Scientist: A phenylalanine stands on a helix beside a strand edge in fructose-1,6-bisphosphatase isozyme 2, the target of this 68-residue minibinder.

The target sequence: MSFDFLQDGSSPYGARYVGSMVSDIHRTIAYGGIFMYPANEKSPKGKLRLLYECNPIAFLIEQAGGMATTGSQRVLDVQPVEIHQRVPFVVGSPDDVNEFLTFVKKHQ

The starting binder: GLSKKKRRKIIKPVYEILLKYKDDDVIVNVIFRPSPGSSSLSDDDIKEAEIEYFVNGNFKEVTIDFDQ

Folding the sequences together gives this model.
């Protein structure tokens, strides 16, 4: 039996949760909210794929008046350099995201 | 959206989670909830927030009650 599809797939938790976040966009706009999947030591460039996970969500979030950032750059401004490129991902209302990032900067 | 005062009550715990697990694979989702039976979506009707998070695939949560 081959396990190649498990080795080729992204983390089941990450991909599954990104799908759930699309269904949560309406709630985020109405009440606010924050979704974060930051980089870590095992995934120093982040976990989610820029081109086919982050960019579609970032576009929808921005059309709804929200904000999508890597923590340092607007997701939709990141220049793609390869198809499977990963980035850190933080989305929510601008007020929520900006206040979180300001807090992080103050407490580094 | 949520008031700035309530937002600050959420941001600190979220930052602490990210700091505690900075070497782990972490997903954080903050969900705001109106009180049961509320007929309004205003900030005054949002009584709690739920911080759902996963650490290396293990689900965890914290509830922030704004009236406590």
């Amino acid at each position: 039996m081959s396990f190649d599809f498990l080795q080729d797939g992204s983390s089941p938790y990450g991909a599954r949760y990104v799908g759930s976040m699309v269904s949560d966009i309406h709630r985020t706009i109405a009440y606010g909210g924050i979704f974060m999947y930051p980089a870590n030591e095992k995934s120093p460039k982040g976990k989610l794929r820029l081109l086919y996970e982050c960019n579609p969500i970032a576009f929808l979030i921005e059309q709804a008046g929200g904000m999508a950032t890597t923590g340092s750059q607007r997701v939709l401004d990141v220049q793609p350099v390869e198809i499977h490129q990963r980035v850190p991902f933080v989305v929510g209302s601008p007020d929520d995201v900006n206040e979180f990032l300001t807090f992080v900067k103050k407490h580094q | 959206g949520l008031s700035k005062k309530k937002r600050r009550k959420i941001i600190k715990p979220v930052y602490e989670i990210l700091l505690k697990y900075k070497d782990d694979d972490v997903i954080v989702n903050v969900i705001f909830r109106p009180s049961p039976g509320s007929s309004s979506l205003s900030d005054d009707d949002i009584k709690e927030a739920e911080i759902e998070y996963f650490v290396n695939g293990n689900f965890k949560e914290v509830t922030i009650d704004f009236d406590q």

That phenylalanine is the target's F103. How does the binder meet this site?

Colleague: The structures are models, and every binding outcome is computed from them, not measured. The binder's first helix lies against target E99, F100 and F103, while its first strand pairs with target I34 and M36. Each round mutates the working design, the best binder so far, which is replaced only when a variant improves on it.

Scientist: What does V30I/T63D do to recognition of the target?

Colleague: Recognition is predicted to suffer. On the binder's first strand, I30 keeps valine's backbone hydrogen bonding and packing with target I34. Position 63 is off the interface before and after, so the contacts don't explain the decline.

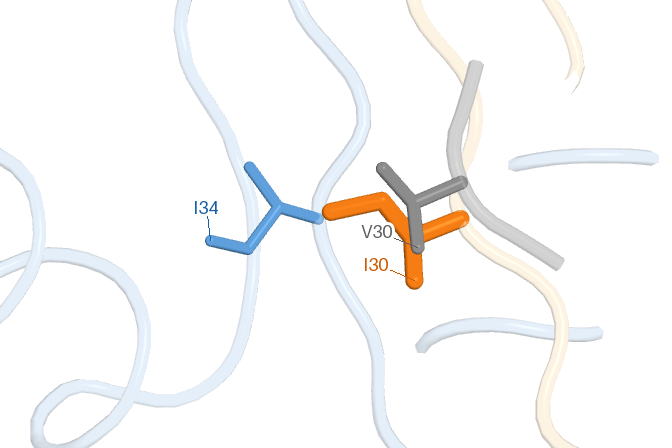
V30I beside target I34, with the old side chain gray, the new one orange and the target's residues blue. These views use one predicted model apiece and draw its polar contacts as dashes; the description keeps to bonds found in a majority of the models.

Scientist: Is R7Y/I11S/Y15F worth synthesizing, going by its predicted affinity?

Colleague: No, it is predicted to bind far worse, and no reliable pose emerges. These helix mutations remove a salt bridge to target D96, a greasy side chain against target F100 and F103, and a hydroxyl near target H107's backbone. Any of those losses could contribute.

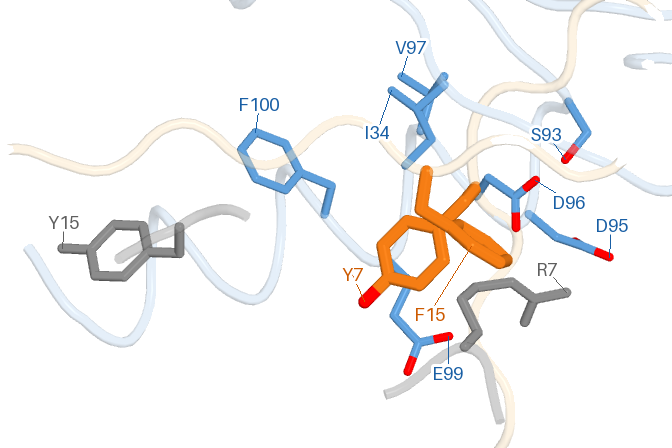
Y15F and R7Y laid onto the earlier pose, with target D96, E99 and F100.

Scientist: Which way does predicted binding move with R7Y/L41Y?

Colleague: Most likely neither way. Binder Y7 replaces arginine's salt bridge to target D96 with a hydrogen bond and packing. In a binder loop, Y41 keeps leucine's contact with target Y31 and adds A30. Gains and losses may cancel.

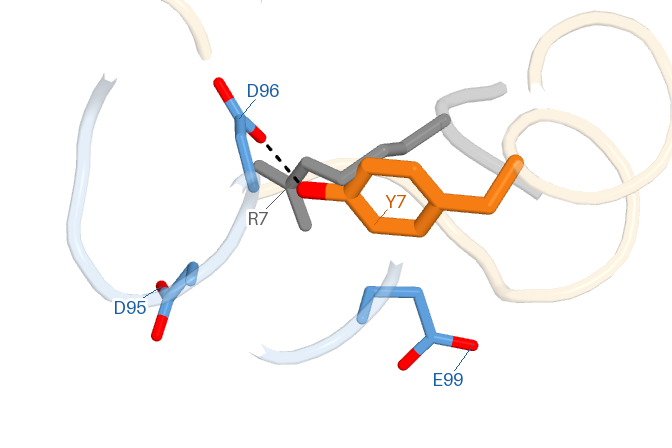
R7Y near target D95, D96 and E99.

Scientist: How does Y15N/V26A change the computed affinity?

Colleague: It is predicted to lower it. Binder Y15 spans target F103, V104 and H107, hydrogen bonding to the last one's backbone; the shorter asparagine reaches only F103. That lost coverage is a plausible cause, since position 26 hardly meets the target either way.

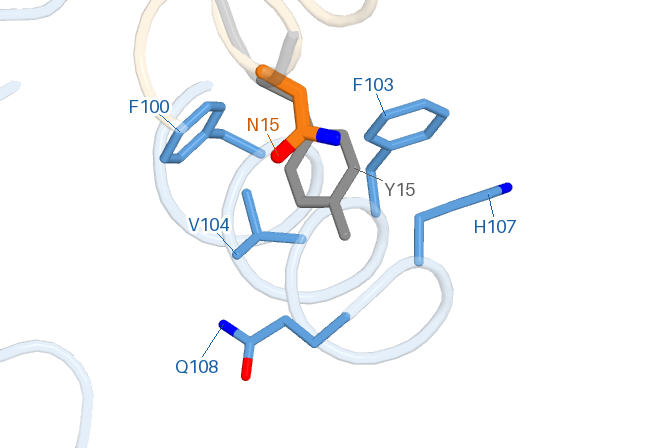
Y15N with target F100, F103, V104 and H107.

Scientist: Is R8M/I11F expected to increase affinity?

Colleague: Yes, an increase is expected, and this becomes the working design. Binder position 8 trades a salt bridge with target E99 for methionine packing against F103. Binder F11 meets target E99, F100 and F103 as isoleucine does, but with a broad ring. More nonpolar surface plausibly suits this aromatic patch, though neither mutation can take sole credit.

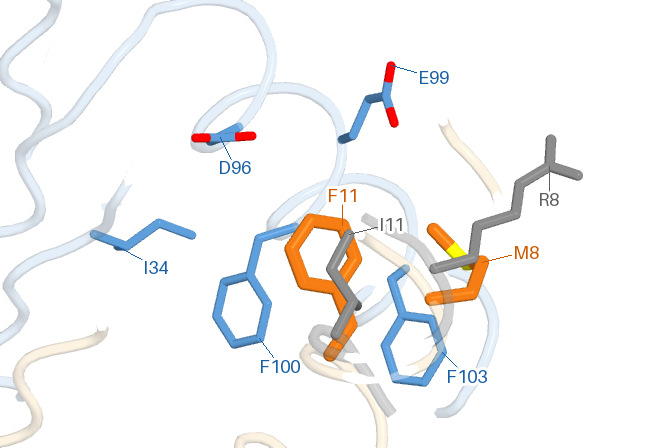
I11F and R8M with target E99, F100 and F103.

Scientist: What effect does K12R/F54S have on recognition?

Colleague: Predicted recognition is essentially the same, so neither is kept. The binder helix's R12 rests on target F103, which lysine only grazes. On the binder's second strand, serine gives up phenylalanine's packing against target Y13 and Y17. These may offset each other, or both may matter little.

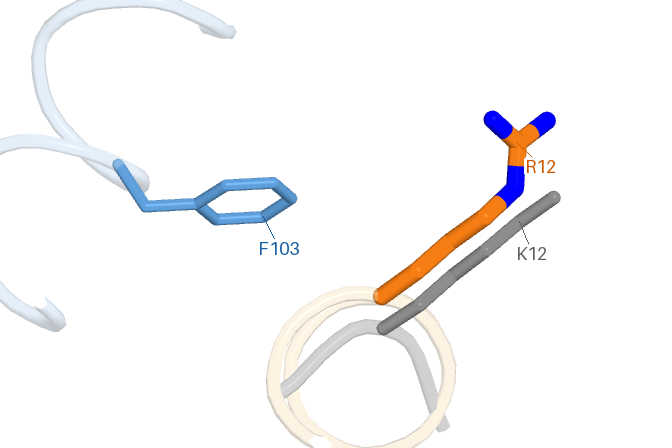
K12R beside target F103.

Scientist: Would I27Q/V30I/F59N be worth making?

Colleague: Yes, it is predicted to bind more tightly, and all three join the working design. On the binder's first strand, Q27 keeps isoleucine's packing against target F35 and Y37, and its amide adds a hydrogen bond to target R16. Binder I30 packs against target I34, where valine now offers only backbone pairing. Position 59 stays off the interface. Their separate contributions are unknown.

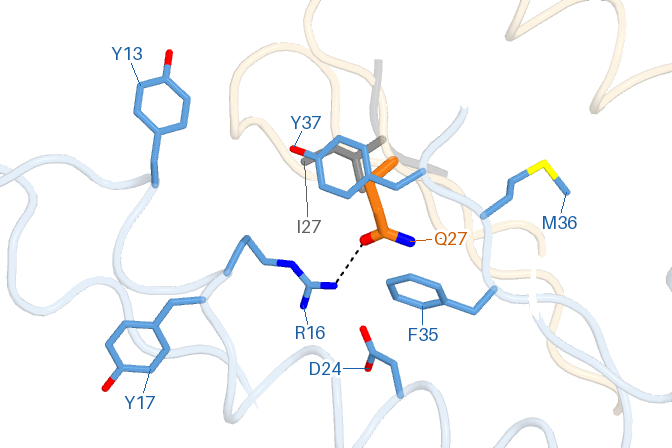
I27Q among target R16, F35 and Y37.

Scientist: Does predicted binding strengthen or weaken with F32S/E52Y?

Colleague: It weakens, according to the model. Binder F32 lies over target G32, G33 and D96; glycines leave backbone exposed for a flat ring to cover. Serine hydrogen bonds to target G32 but loses that packing. Binder Y52 removes a negative charge near target D24, yet any relief apparently falls short.

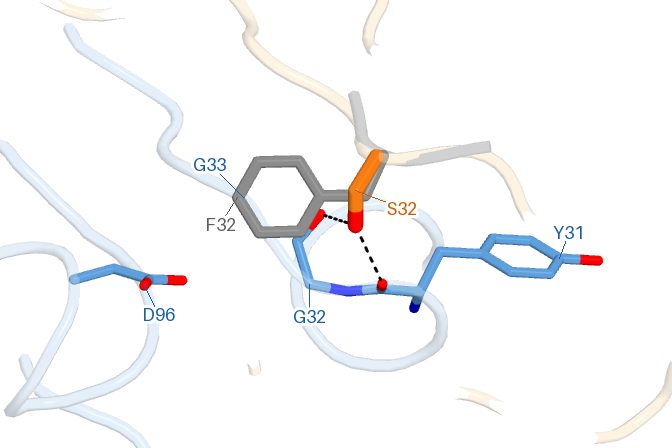
F32S with target G32, G33 and D96.

Scientist: What happens to the modelled affinity with Q27M/L41F?

Colleague: It is predicted to stay about level. Binder M27 loses the hydrogen bond to target R16 but adds Y17 to its packing against F35 and Y37. Binder F41 adds target A30 alongside Y31. Position 27 seems to accept polar or greasy side chains. The working design stands.

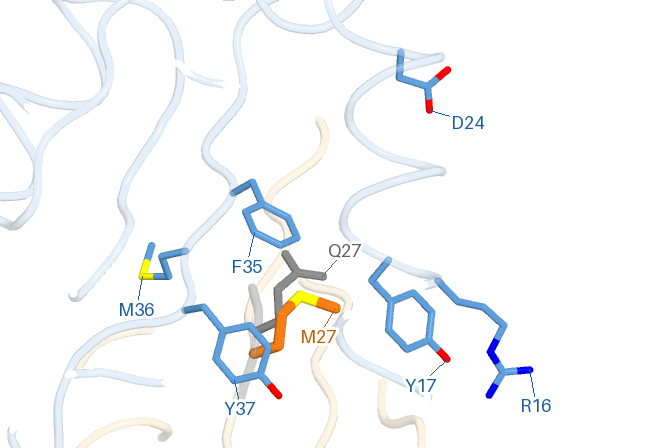
Q27M with target R16, Y17, F35 and Y37.

Scientist: Is higher affinity expected from F11M/Y15I/F54E?

Colleague: No, a large decrease is expected, and the model cannot place the binder with confidence. Both helix rings that cover target F100, F103 and V104 are gone, as is the ring resting on target R16. Methionine and isoleucine are still greasy, so shape may matter, but the glutamate could share the blame.

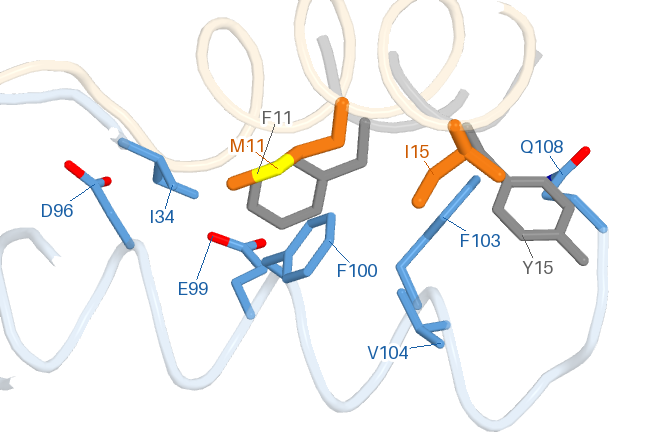
F11M and Y15I with target F100, F103 and V104.

Scientist: How does M8H/V28F/N56V affect recognition?

Colleague: It suffers badly in the prediction. Binder H8 still touches target F103, F28 still pairs with and packs against target M36, and loop position 56 remains marginal. Binder V14 loses target M36, so the bulky F28 may crowd that junction of helix and strand. The contacts otherwise explain little of the drop.

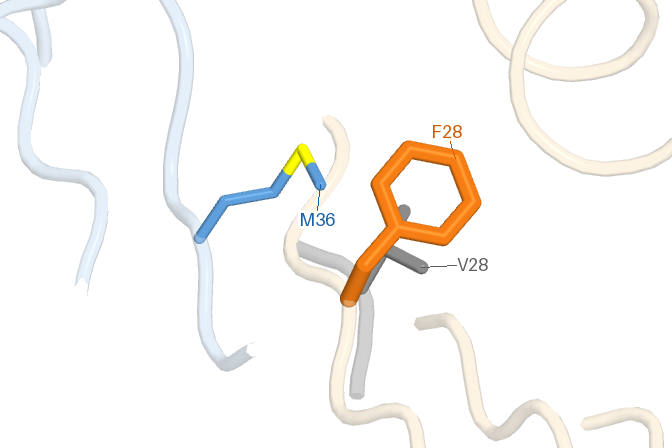
V28F beside target M36.

Scientist: Do the predictions make R7I/D24N/N29Q worth synthesizing?

Colleague: No, weaker binding is predicted. Binder R7 forms salt bridges with target D96 and E99, whereas isoleucine only brushes E99, a plausible cost. Binder N24 keeps its backbone bond to target N40. Binder Q29 moves its hydrogen bonding from target D24's side chain to that residue's backbone and to T28.

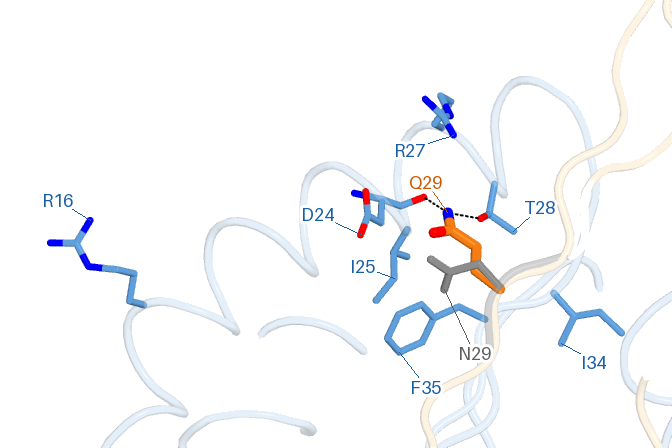
N29Q with target D24, R27 and T28.

Scientist: Is R7F/V28I/L41F predicted to hold the target more or less firmly?

Colleague: Most likely less firmly, on the prediction. Binder F7 rests on target D96 and E99 but offers those acids neither charge nor a hydroxyl, which may be why it falls behind where the R7Y/L41Y variant holds level. Binder I28 and F41 retain their contacts with target M36 and Y31 respectively, though they could still contribute.

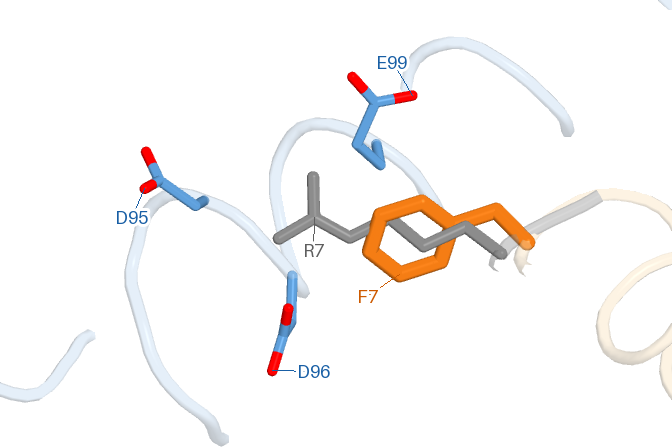
R7F near target D95, D96 and E99.

Scientist: How does F32T/G57V change the computed affinity?

Colleague: It is predicted to lower it sharply. Binder T32 keeps the backbone pairing with target G32 but, like serine, loses the ring's packing over G32, G33 and D96. Position 57 has no lasting target contact, although replacing a loop glycine with branched valine could strain the binder's fold.

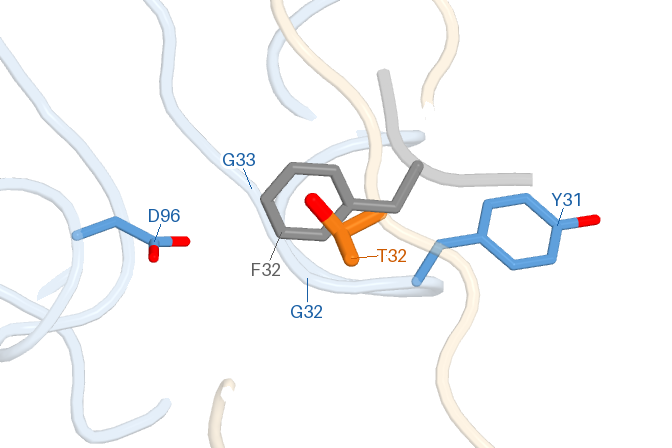
F32T with target G32, G33 and D96.

Scientist: Is V26I/I30V expected to raise affinity?

Colleague: No, little change is expected, and neither is carried forward. Binder position 26 still just skims target Y37, P38 and N40. Binder V30 loses its packing against target I34 but keeps the backbone pairing, suggesting that the extra methyl group matters little.

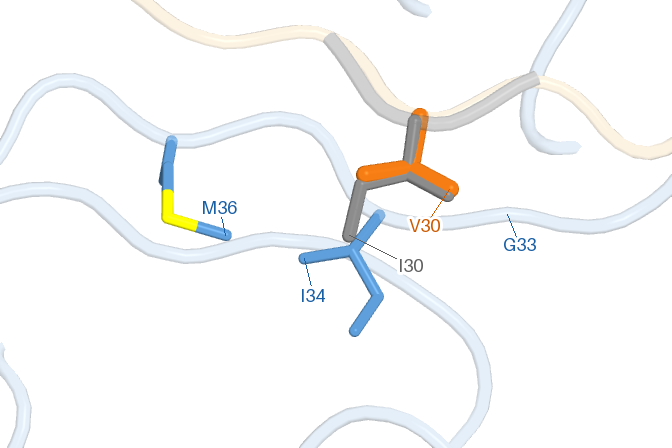
I30V with target G33, I34 and M36.

Scientist: What does D24Q/D44E mean for recognition?

Colleague: Recognition is predicted to improve, and both enter the working design. The binder's loop keeps its backbone bond from position 24 to target N40, and position 44 stays clear of the target. Neighbouring binder D23 no longer sits near target E41, so reduced repulsion between acids may help. Neither mutation is isolated.

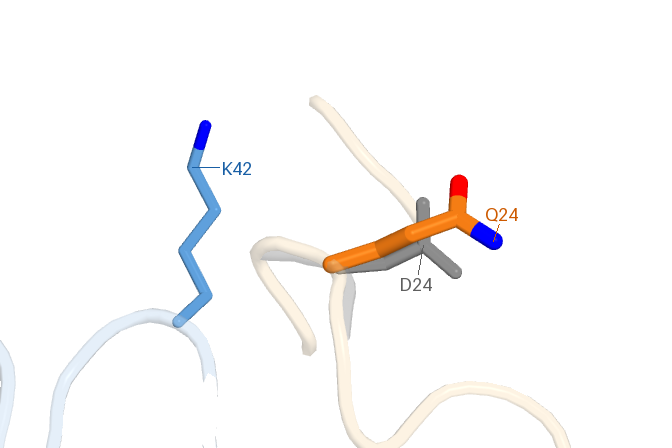
D24Q near target K42.

Scientist: Is F11I/V55K worth making?

Colleague: No, predicted binding is far worse, with no trustworthy pose. The binder loses the ring that contacts target I34, E99, F100 and F103. Yet the starting design docks with I11, so that cannot be assumed to be the whole cause. Position 55 has no stable target contact, and lysine there might disturb the binder's own fold.

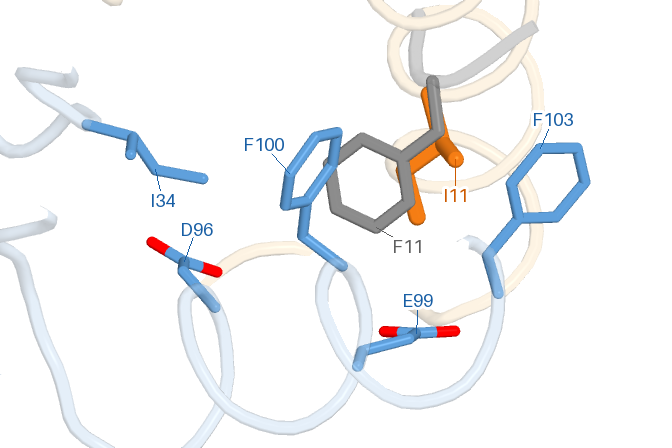
F11I with target I34, E99, F100 and F103.

Scientist: Does I31P/T63D help or hurt predicted binding?

Colleague: It hurts a great deal, the model predicts. Binder P31 loses isoleucine's packing against target R27, the pose shifts, and binder N29's hydrogen bond to target D24 disappears. Proline lacks a backbone NH and fits strands poorly, so it probably distorts this one. Binder D63 remains off the interface, but appears in an earlier unfavorable variant too and may contribute.

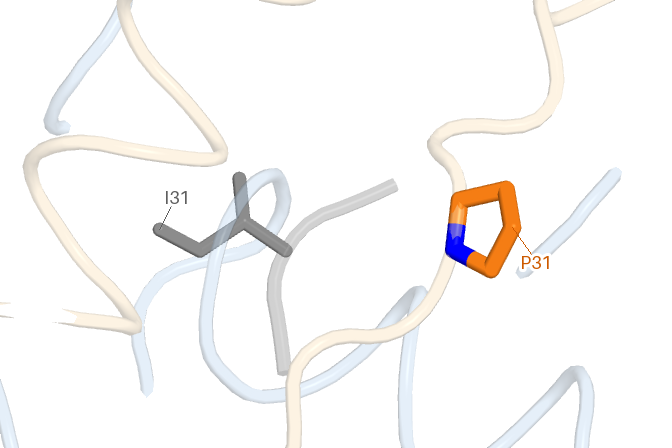
I31P, with the old binder laid onto the new pose and no target residue close enough to draw.

Scientist: Which design comes out best overall?

Colleague: The one carrying R8M/I11F/D24Q/I27Q/V30I/D44E/F59N. It has a confidently modelled interface and is predicted to bind far better than the start.

Its sequence: GLSKKKRMKIFKPVYEILLKYKDQDVQVNIIFRPSPGSSSLSDEDIKEAEIEYFVNGNNKEVTIDFDQ

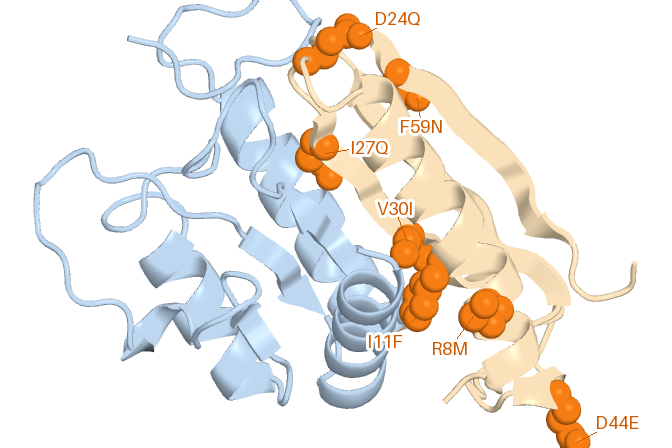
The final complex, with the target pale blue, the binder pale orange and side chains that differ from the start as orange spheres.

Scientist: So what does this target want from a binder?

Colleague: The predictions favor a helix that covers target F100 and F103 with large nonpolar side chains: methionine at binder position 8, phenylalanine at 11, and tyrosine at 15 reaching target H107. Binder position 7 suits arginine, or perhaps tyrosine, either able to bond with target D96.

They also favor an intact strand pairing with target I34 and M36, with valine at binder position 28, valine or isoleucine at 30, isoleucine at 31 and phenylalanine at 32 over the target's glycines. Binder positions 27 and 41 look more tolerant, and a neutral residue at 24 may suit the loop near target E41.

They disfavor losing the rings at binder positions 11, 15 and 32, purely greasy residues at 7, extra bulk at 28 and proline in the pairing strand. Because the mutations come in groups, each of these preferences is an inference.